The binder covers a largely helical surface of a Bacteroidota (2Fe-2S) ferredoxin domain-containing protein, where a nonpolar patch lies among polar and charged side chains. It is a 92-residue minibinder that meets this target mainly through its third helix.

Target sequence: MGTEKIPIVICLGSSCFSRGNRETLEVIKSYLKTKKIEDKVVFKGQLCTESCNKGPVIWINNQKFEAVTQNNVVSILNQALKSIL

Starting binder: SSFAEFAKNFKAKAAELGVDSKLVDKLLAASDSGDAKAKKIRAFLLIAKADIKEDPEEARGEIEEGLRDIFGKDISKEDIDKFIKLFYALAS

Predicted starting complex, target first:
């Protein structure tokens, strides 16, 4: 059980946060509640790596997604979390 | 952030499709208050847009349920059908 949770990592670096990851974070939280999968996910923040200069960055199940916005994040989540939906 | 842009486009497309402006204004105002209910409504709108083309039958059911939860008796089936068309238009 706990070892099967899917990690979602959101960049907390100031560049990503000022580009909208704060709003995206809120959409992700609401998505997890709406889909009733909060207990199947581990959600955490991480300071920027070199990749953060390519727009807001999120990792889902160890896959990196760049240029993530609140407008596209639900489609990304639907794709990346398909196995637990 | 980009939700203000989403809301502007949502309102403009709703006017084009003849969605009741009172319902649209109430929905967008409710999504903007900053409290927990508003955050849920915001996510509902974004999820509906994302899902309507990918899983139409599930998304239509979720949209109807969500709109009836928000509006109760103030929304008709005809209004709900127009909102569904709106989400299709937003998803294109």
């Amino acid at each position: 059980m706990g070892t099967e949770k899917i990690p979602i990592v959101i960049c907390l670096g100031s560049s990503c946060f000022s580009r909208g990851n704060r709003e995206t974070l809120e959409v992700i939280k609401s998505y997890l509640k709406t889909k009733k999968i909060e207990d199947k996910v581990v959600f955490k923040g991480q300071l920027c790596t070199e990749s953060c200069n390519k727009g807001p960055v999120i990792w889902i199940n160890n896959q990196k997604f760049e240029a993530v916005t609140q407008n596209n994040v639900v489609s990304i989540l639907n794709q990346a979390l398909k196995s637990i939906l | 952030s980009s939700f203000a842009e989403f809301a502007k486009n949502f309102k403009a497309k709703a006017a084009e499709l003849g969605v009741d402006s009172k319902l649209v204004d109430k929905l967008l105002a409710a999504s903007d208050s900053g409290d927990a209910k508003a955050k849920k409504i915001r996510a509902f709108l974004l999820i509906a847009k994302a899902d309507i083309k990918e899983d139409p039958e599930e998304a239509r059911g979720e949209i109807e349920e969500g709109l009836r939860d928000i509006f109760g008796k103030d929304i008709s089936k005809e209004d709900i059908d127009k909102f569904i068309k709106l989400f299709y238009a937003l998803a294109s």

All structures and changes in binding here come from computation, not experiment. Each mutant is built on, and compared with, the working design, meaning the best one so far. Mutations are always in the binder.

## Mutant 1

Asp51 forms a salt bridge with the target's Lys35 and a hydrogen bond with its Asn78, which Glu54 only grazes. What do Asp51→Leu and Glu54→Asp do together?

Prediction: Binding is greatly reduced, and no reliable bound structure emerges. Leucine can make neither of Asp51's polar contacts, a likely cause, although the shorter side chain at 54 may contribute.

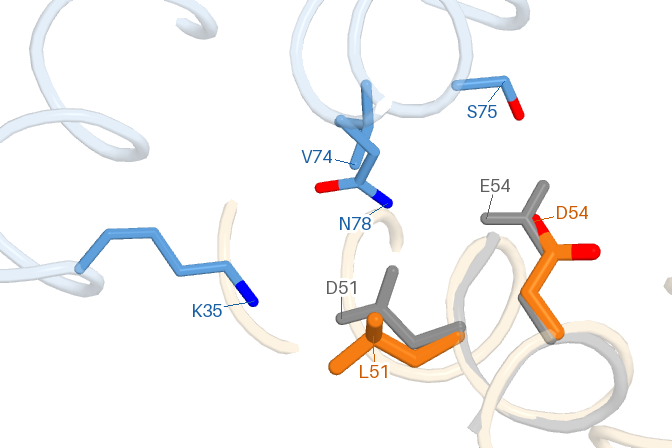
Asp51→Leu and Glu54→Asp overlaid on the earlier pose near target Lys35 and Asn78, with old side chains gray, new ones orange and target residues blue. Only one of the repeated predictions is pictured each time, with dashes for its possible hydrogen bonds; the text follows the consensus of the predictions, so the two can differ.

## Mutant 2

Ala43 rests against the target's Ser30, and Leu46 against its Val27. How does the binder fare with Ala43→Val and Leu46→Asn?

Prediction: Computed binding is sharply reduced, leaving the binder's placement uncertain. Valine may crowd a tight spot, or polar asparagine may cover Val27 poorly.

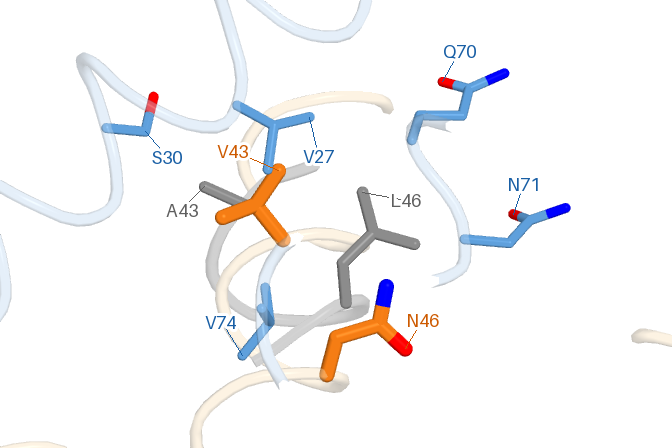
Ala43→Val and Leu46→Asn near target Val27 and Ser30.

## Mutant 3

Glu54 has only a glancing contact with the target's Asn78. What follows from Glu54→Val alone?

Prediction: Binding is reduced, with no dependable model of the complex. So faint a contact hardly explains this, but valine's branched side chain suits helices poorly and offers nothing to polar neighbours.

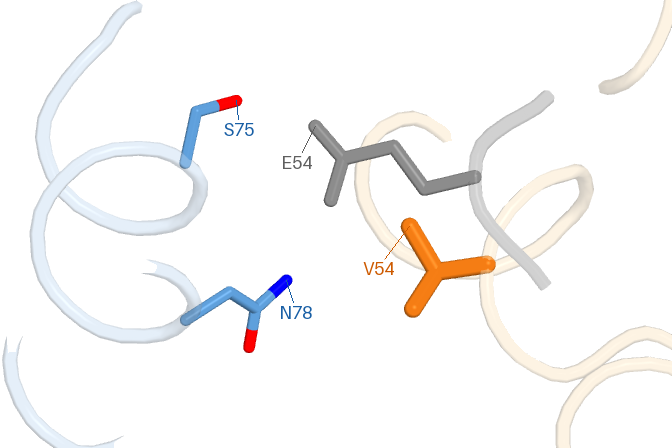
Glu54→Val near target Ser75 and Asn78.

## Mutant 4

Lys40 brushes the target's Ser30, while Glu57 makes no lasting contact. What happens when Lys40→Asp and Glu57→Lys reverse both charges?

Prediction: Binding is improved, and this becomes the working design. Asp40 hydrogen-bonds to Ser30 and forms a salt bridge with the target's Lys33, while Lys57 stays out of contact. Trading a positive charge for a negative one near Lys33 is the probable reason, though the mutations are not tested separately.

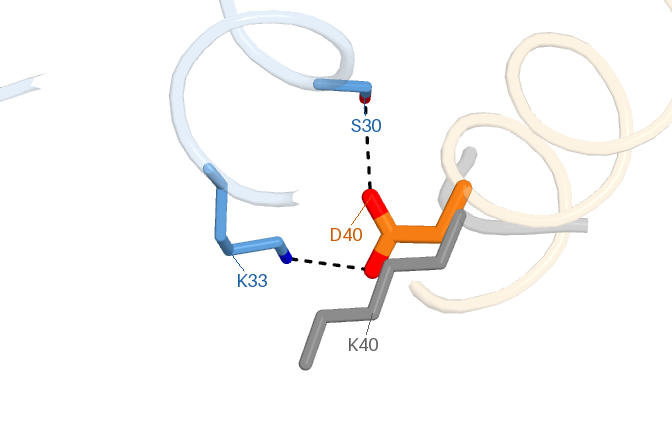
Lys40→Asp with target Ser30 and Lys33.

## Mutant 5

Arg42 skims the target's Gln70, and Ile47 nestles among its Tyr31, Thr34 and Val74. What is the effect of Arg42→Leu with Ile47→Phe?

Prediction: Expected binding is heavily reduced, and the model finds no convincing fit. A rigid ring may be too bulky for isoleucine's place, but losing Arg42 could also matter.

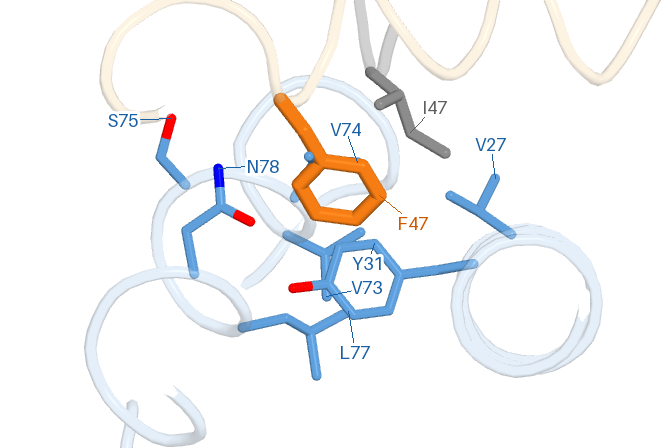
Ile47→Phe overlaid on the earlier pose, near target Tyr31 and Val74.

## Mutant 6

Asp51 pairs with the target's Lys35 and hydrogen-bonds to its Asn78. How does Asp51→Asn compare?

Prediction: Binding is greatly reduced, and the complex cannot be modelled with confidence. Asparagine keeps aspartate's size and can still form hydrogen bonds, so the negative charge facing Lys35 appears to be crucial.

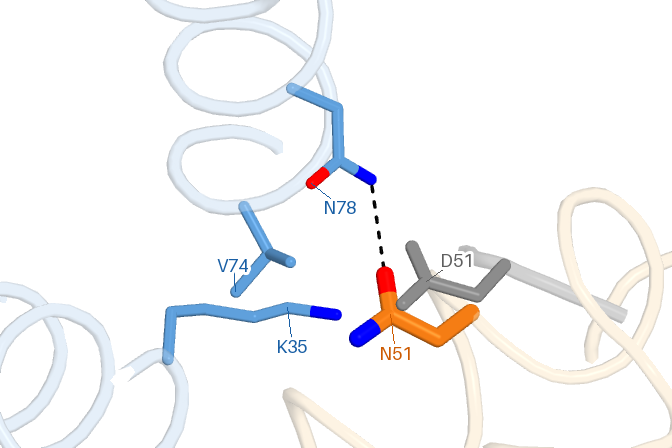
Asp51→Asn near target Lys35 and Asn78.

## Mutant 7

Leu46 lies against the target's Val27. What does Leu46→Tyr do?

Prediction: Modelled binding is improved, and Tyr46 joins the working design. The ring still covers Val27 and also reaches the target's Gln70 and Asn71. Elsewhere, Glu54 gains packing and a hydrogen bond with target Ser75, and Glu62 gains a salt bridge with Lys35, while Ser2 loses a backbone hydrogen bond to Asn71. The larger side chain seems to fill spare room and seat the binder better.

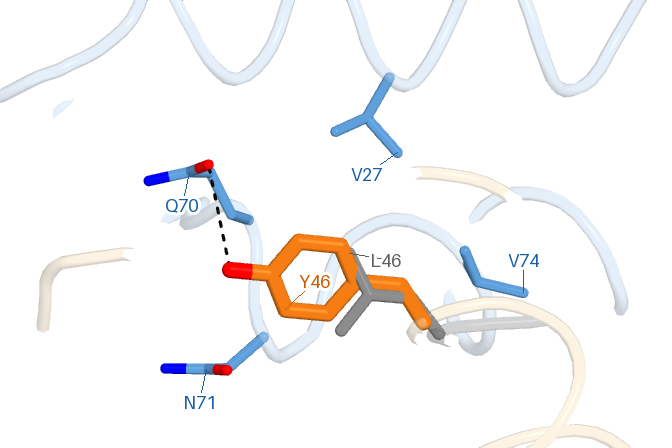
Leu46→Tyr with target Val27, Gln70 and Asn71.

## Mutant 8

Lys39 packs and pairs with the target's Glu26, and Asp51 engages its Lys35 and Asn78. What results from Lys39→Arg and Asp51→Glu?

Prediction: Binding is steeply reduced, and no trustworthy docked arrangement appears. Both charges are preserved, which points to geometry: glutamate may be too long at 51, or arginine too bulky at 39.

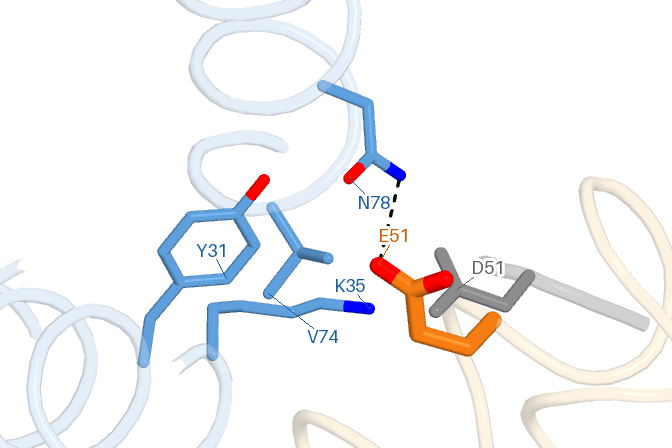
Asp51→Glu near target Lys35 and Asn78.

## Mutant 9

Glu62, on the fourth helix, forms a salt bridge with the target's Lys35. What comes of Glu62→Gln?

Prediction: Binding is essentially unchanged, and the working design keeps Glu62. Glutamine only just reaches Lys35. This salt bridge looks dispensable, perhaps because Asp51 already supplies that lysine with a partner.

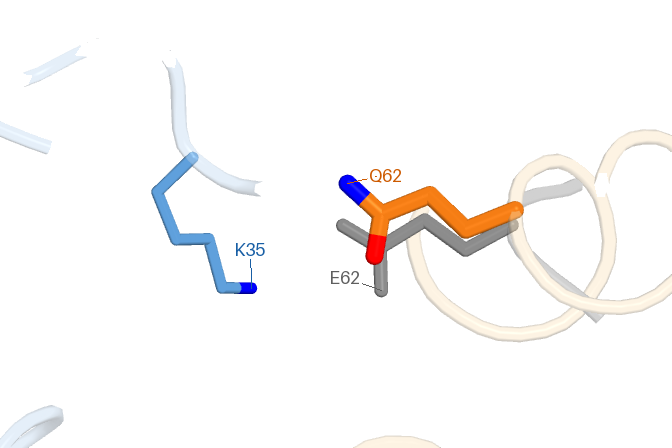
Glu62→Gln beside target Lys35.

## Mutant 10

Ser1 has no persistent contact, and Tyr46 covers the target's Val27, Gln70 and Asn71. How do Ser1→Ala and Tyr46→Phe affect binding?

Prediction: It is reduced. Ala1 makes no lasting contact and Phe46 touches the same three residues, but the Glu54 contacts with Ser75 and the Glu62 bridge to Lys35 disappear. These arrived with tyrosine, so its hydroxyl may help position the binder, although Ser1→Ala cannot be ruled out.

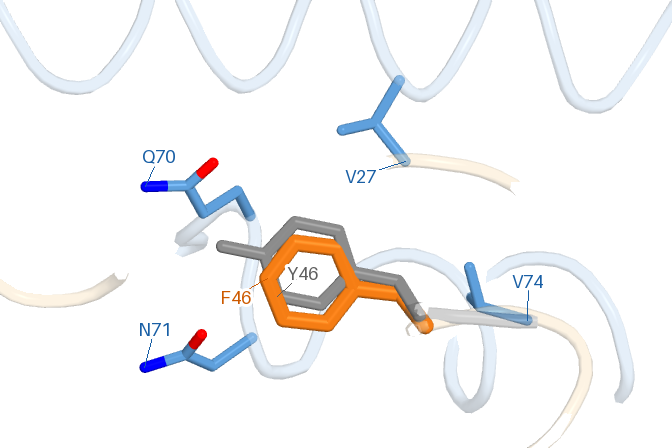
Tyr46→Phe with target Val27, Gln70 and Asn71.

## Mutant 11

Asp40 bonds to the target's Ser30 and Lys33, and Ile47 fits against its Tyr31, Thr34 and Val74. What happens with Asp40→Gln and Ile47→Phe?

Prediction: Computed binding is greatly reduced, with the binder's position unresolved. Phe47 again accompanies a large loss, which suggests crowding, but glutamine also gives up the charge that pairs with Lys33.

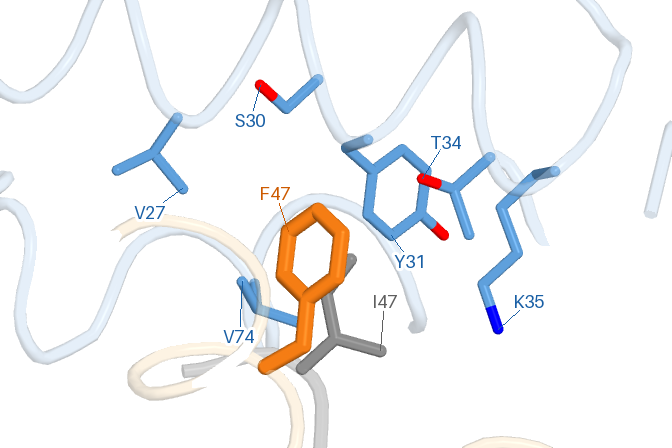
Ile47→Phe near target Tyr31, Thr34 and Val74.

## Mutant 12

Ser1 makes no steady contact, while Glu54 hydrogen-bonds to the target's Ser75 and Asn78. What do Ser1→Leu and Glu54→Arg bring?

Prediction: The pair leaves binding reduced. Leu1 grazes the target's Gln70 and Asn71, and Arg54 leans on Asn78 without the former hydrogen bonds, placing its positive charge near Lys35. The lost bonds and repulsion probably outweigh a new salt bridge from the binder's Glu58 to Lys35.

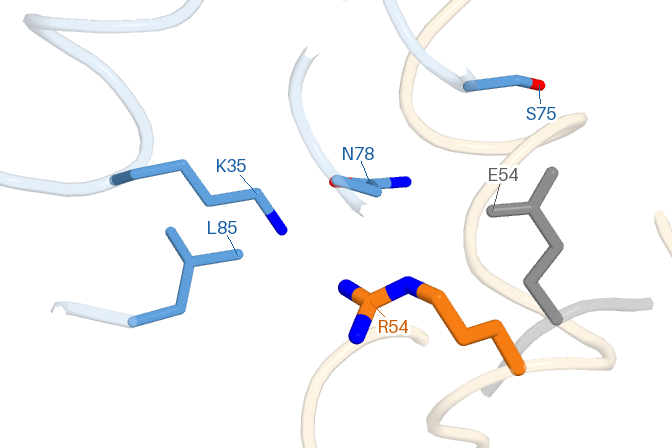
Glu54→Arg among target Lys35, Ser75 and Asn78.

## Mutant 13

Ser2 and Phe3 each lightly touch the target's Gln70. What is the outcome of Ser2→Gly with Phe3→Glu?

Prediction: Binding is sharply reduced, and no credible complex is found. Such slight contacts do not account for the loss. Phe3 may support the binder's own fold, or glycine may loosen the start of the first helix.

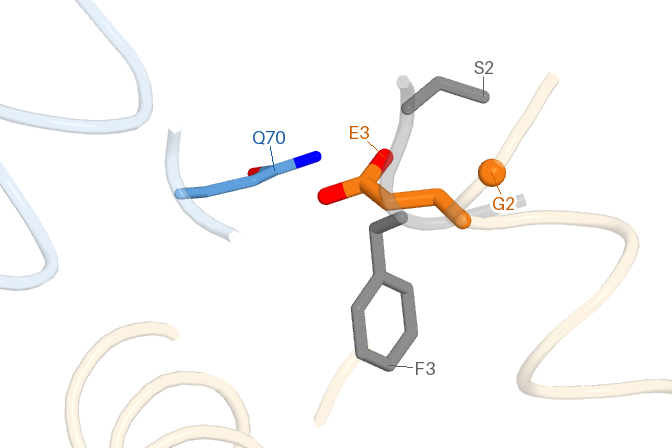
Ser2→Gly and Phe3→Glu near target Gln70.

## Mutant 14

Lys39 lies against the target's Glu26 and forms a salt bridge with it. How does the interface respond to Lys39→Pro?

Prediction: Expected binding is greatly reduced. Pro39 has no stable contact, and Asp40 leaves Ser30 and Lys33 to sit near the like-charged Glu26. The binder's Ala36 backbone now hydrogen-bonds to Lys33, and its Phe44 meets target Thr34. Proline lacks both lysine's charge and a backbone NH for helical hydrogen bonding, and the helix apparently slips into a poorer position.

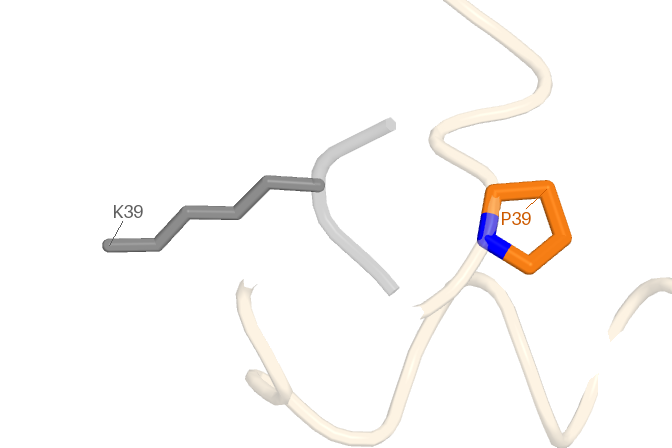
Lys39→Pro, with the old binder overlaid on the new pose and no target residue close enough to draw.

## Mutant 15

Asp40 hydrogen-bonds to the target's Ser30 and pairs with its Lys33. What does Asp40→Val do by itself?

Prediction: Binding is strongly reduced, and the bound arrangement becomes uncertain. Valine can make neither interaction. Since the starting design docks with lysine here, valine's nonpolar, helix-unfriendly side chain probably adds a cost of its own.

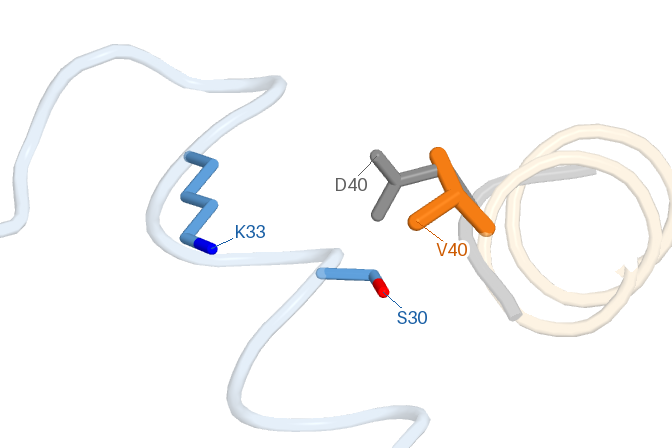
Asp40→Val near target Ser30 and Lys33.

## Mutant 16

Neither Ile52 nor Glu58 is in regular contact with the target. What follows from Ile52→Val and Glu58→Lys?

Prediction: Binding is improved, and both mutations enter the working design. Lys58 hydrogen-bonds to the backbone of Leu85, the last residue of the target chain, while Val52 remains out of contact. A long, positive side chain plausibly suits the oxygens at a chain end, though Val52 could contribute from within the binder.

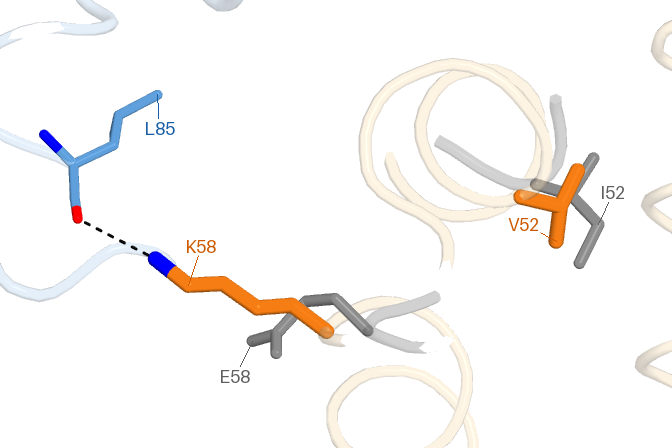
Glu58→Lys and Ile52→Val, with target Leu85.

## Mutant 17

Ile47 sits against the target's Tyr31, Thr34 and Val74, and Glu54 hydrogen-bonds to its Ser75 and Asn78. How do Ile47→His and Glu54→Leu fare?

Prediction: Modelled binding is greatly reduced, with no reliable placement of the binder. Either mutation could be responsible, since histidine brings a polar ring to a largely nonpolar site and leucine cannot keep glutamate's hydrogen bonds.

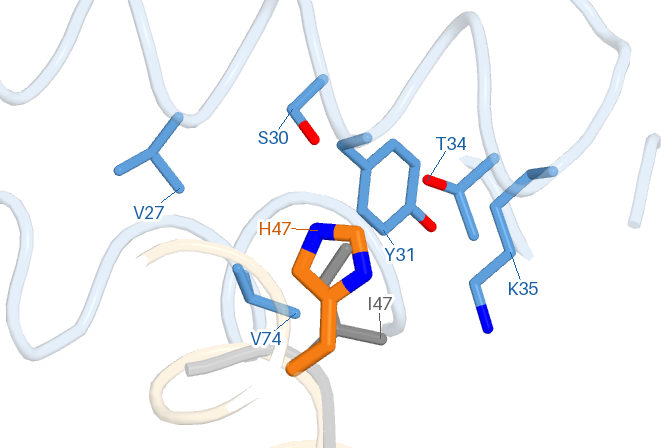
Ile47→His near target Tyr31, Thr34 and Val74.

## What the target favors

The best design is mutant 16, which carries Lys40→Asp, Leu46→Tyr, Ile52→Val, Glu57→Lys and Glu58→Lys. Its predicted binding is greatly improved over the start, and its interface is modelled with confidence.

Final binder: SSFAEFAKNFKAKAAELGVDSKLVDKLLAASDSGDAKAKDIRAFLYIAKADVKEDPKKARGEIEEGLRDIFGKDISKEDIDKFIKLFYALAS

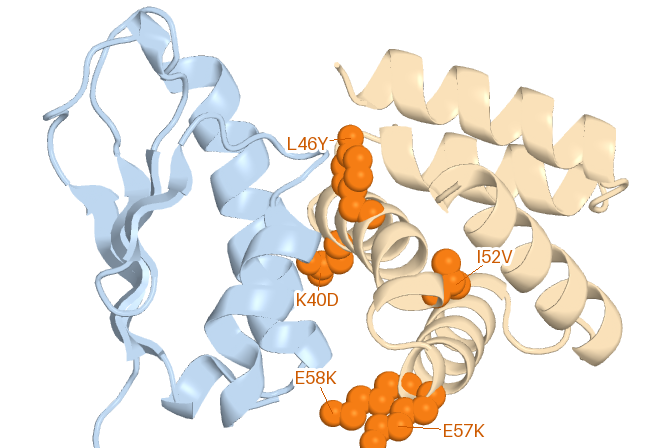
The final complex, with the target pale blue, the binder pale orange and the side chains that differ from the start as orange spheres.

The predictions favor a helix with a closely fitted nonpolar centre. The binder's Ala43 and Ala50 lie against the target's Val27 and Val74, and Ile47 fits among Tyr31, Thr34 and Val74. Position 46 has room for a ring, preferably tyrosine, reaching from Val27 to Gln70 and Asn71.

Around that centre, the predictions favor acidic binder side chains: Asp40 for the target's Ser30 and Lys33, Asp51 for Lys35 and Asn78, and Glu54 for Ser75 and Asn78. Lysines suit the ends, with Lys39 against target Glu26 and, less certainly, Lys58 at Leu85. The charge on Glu62 appears optional.

The clearest things to avoid are neutralizing position 51, valine at 40 or 54, and proline at 39. Rings at 47, arginine at 54, and glycine and glutamate at 2 and 3 also look unfavorable, though each is seen only in double mutants.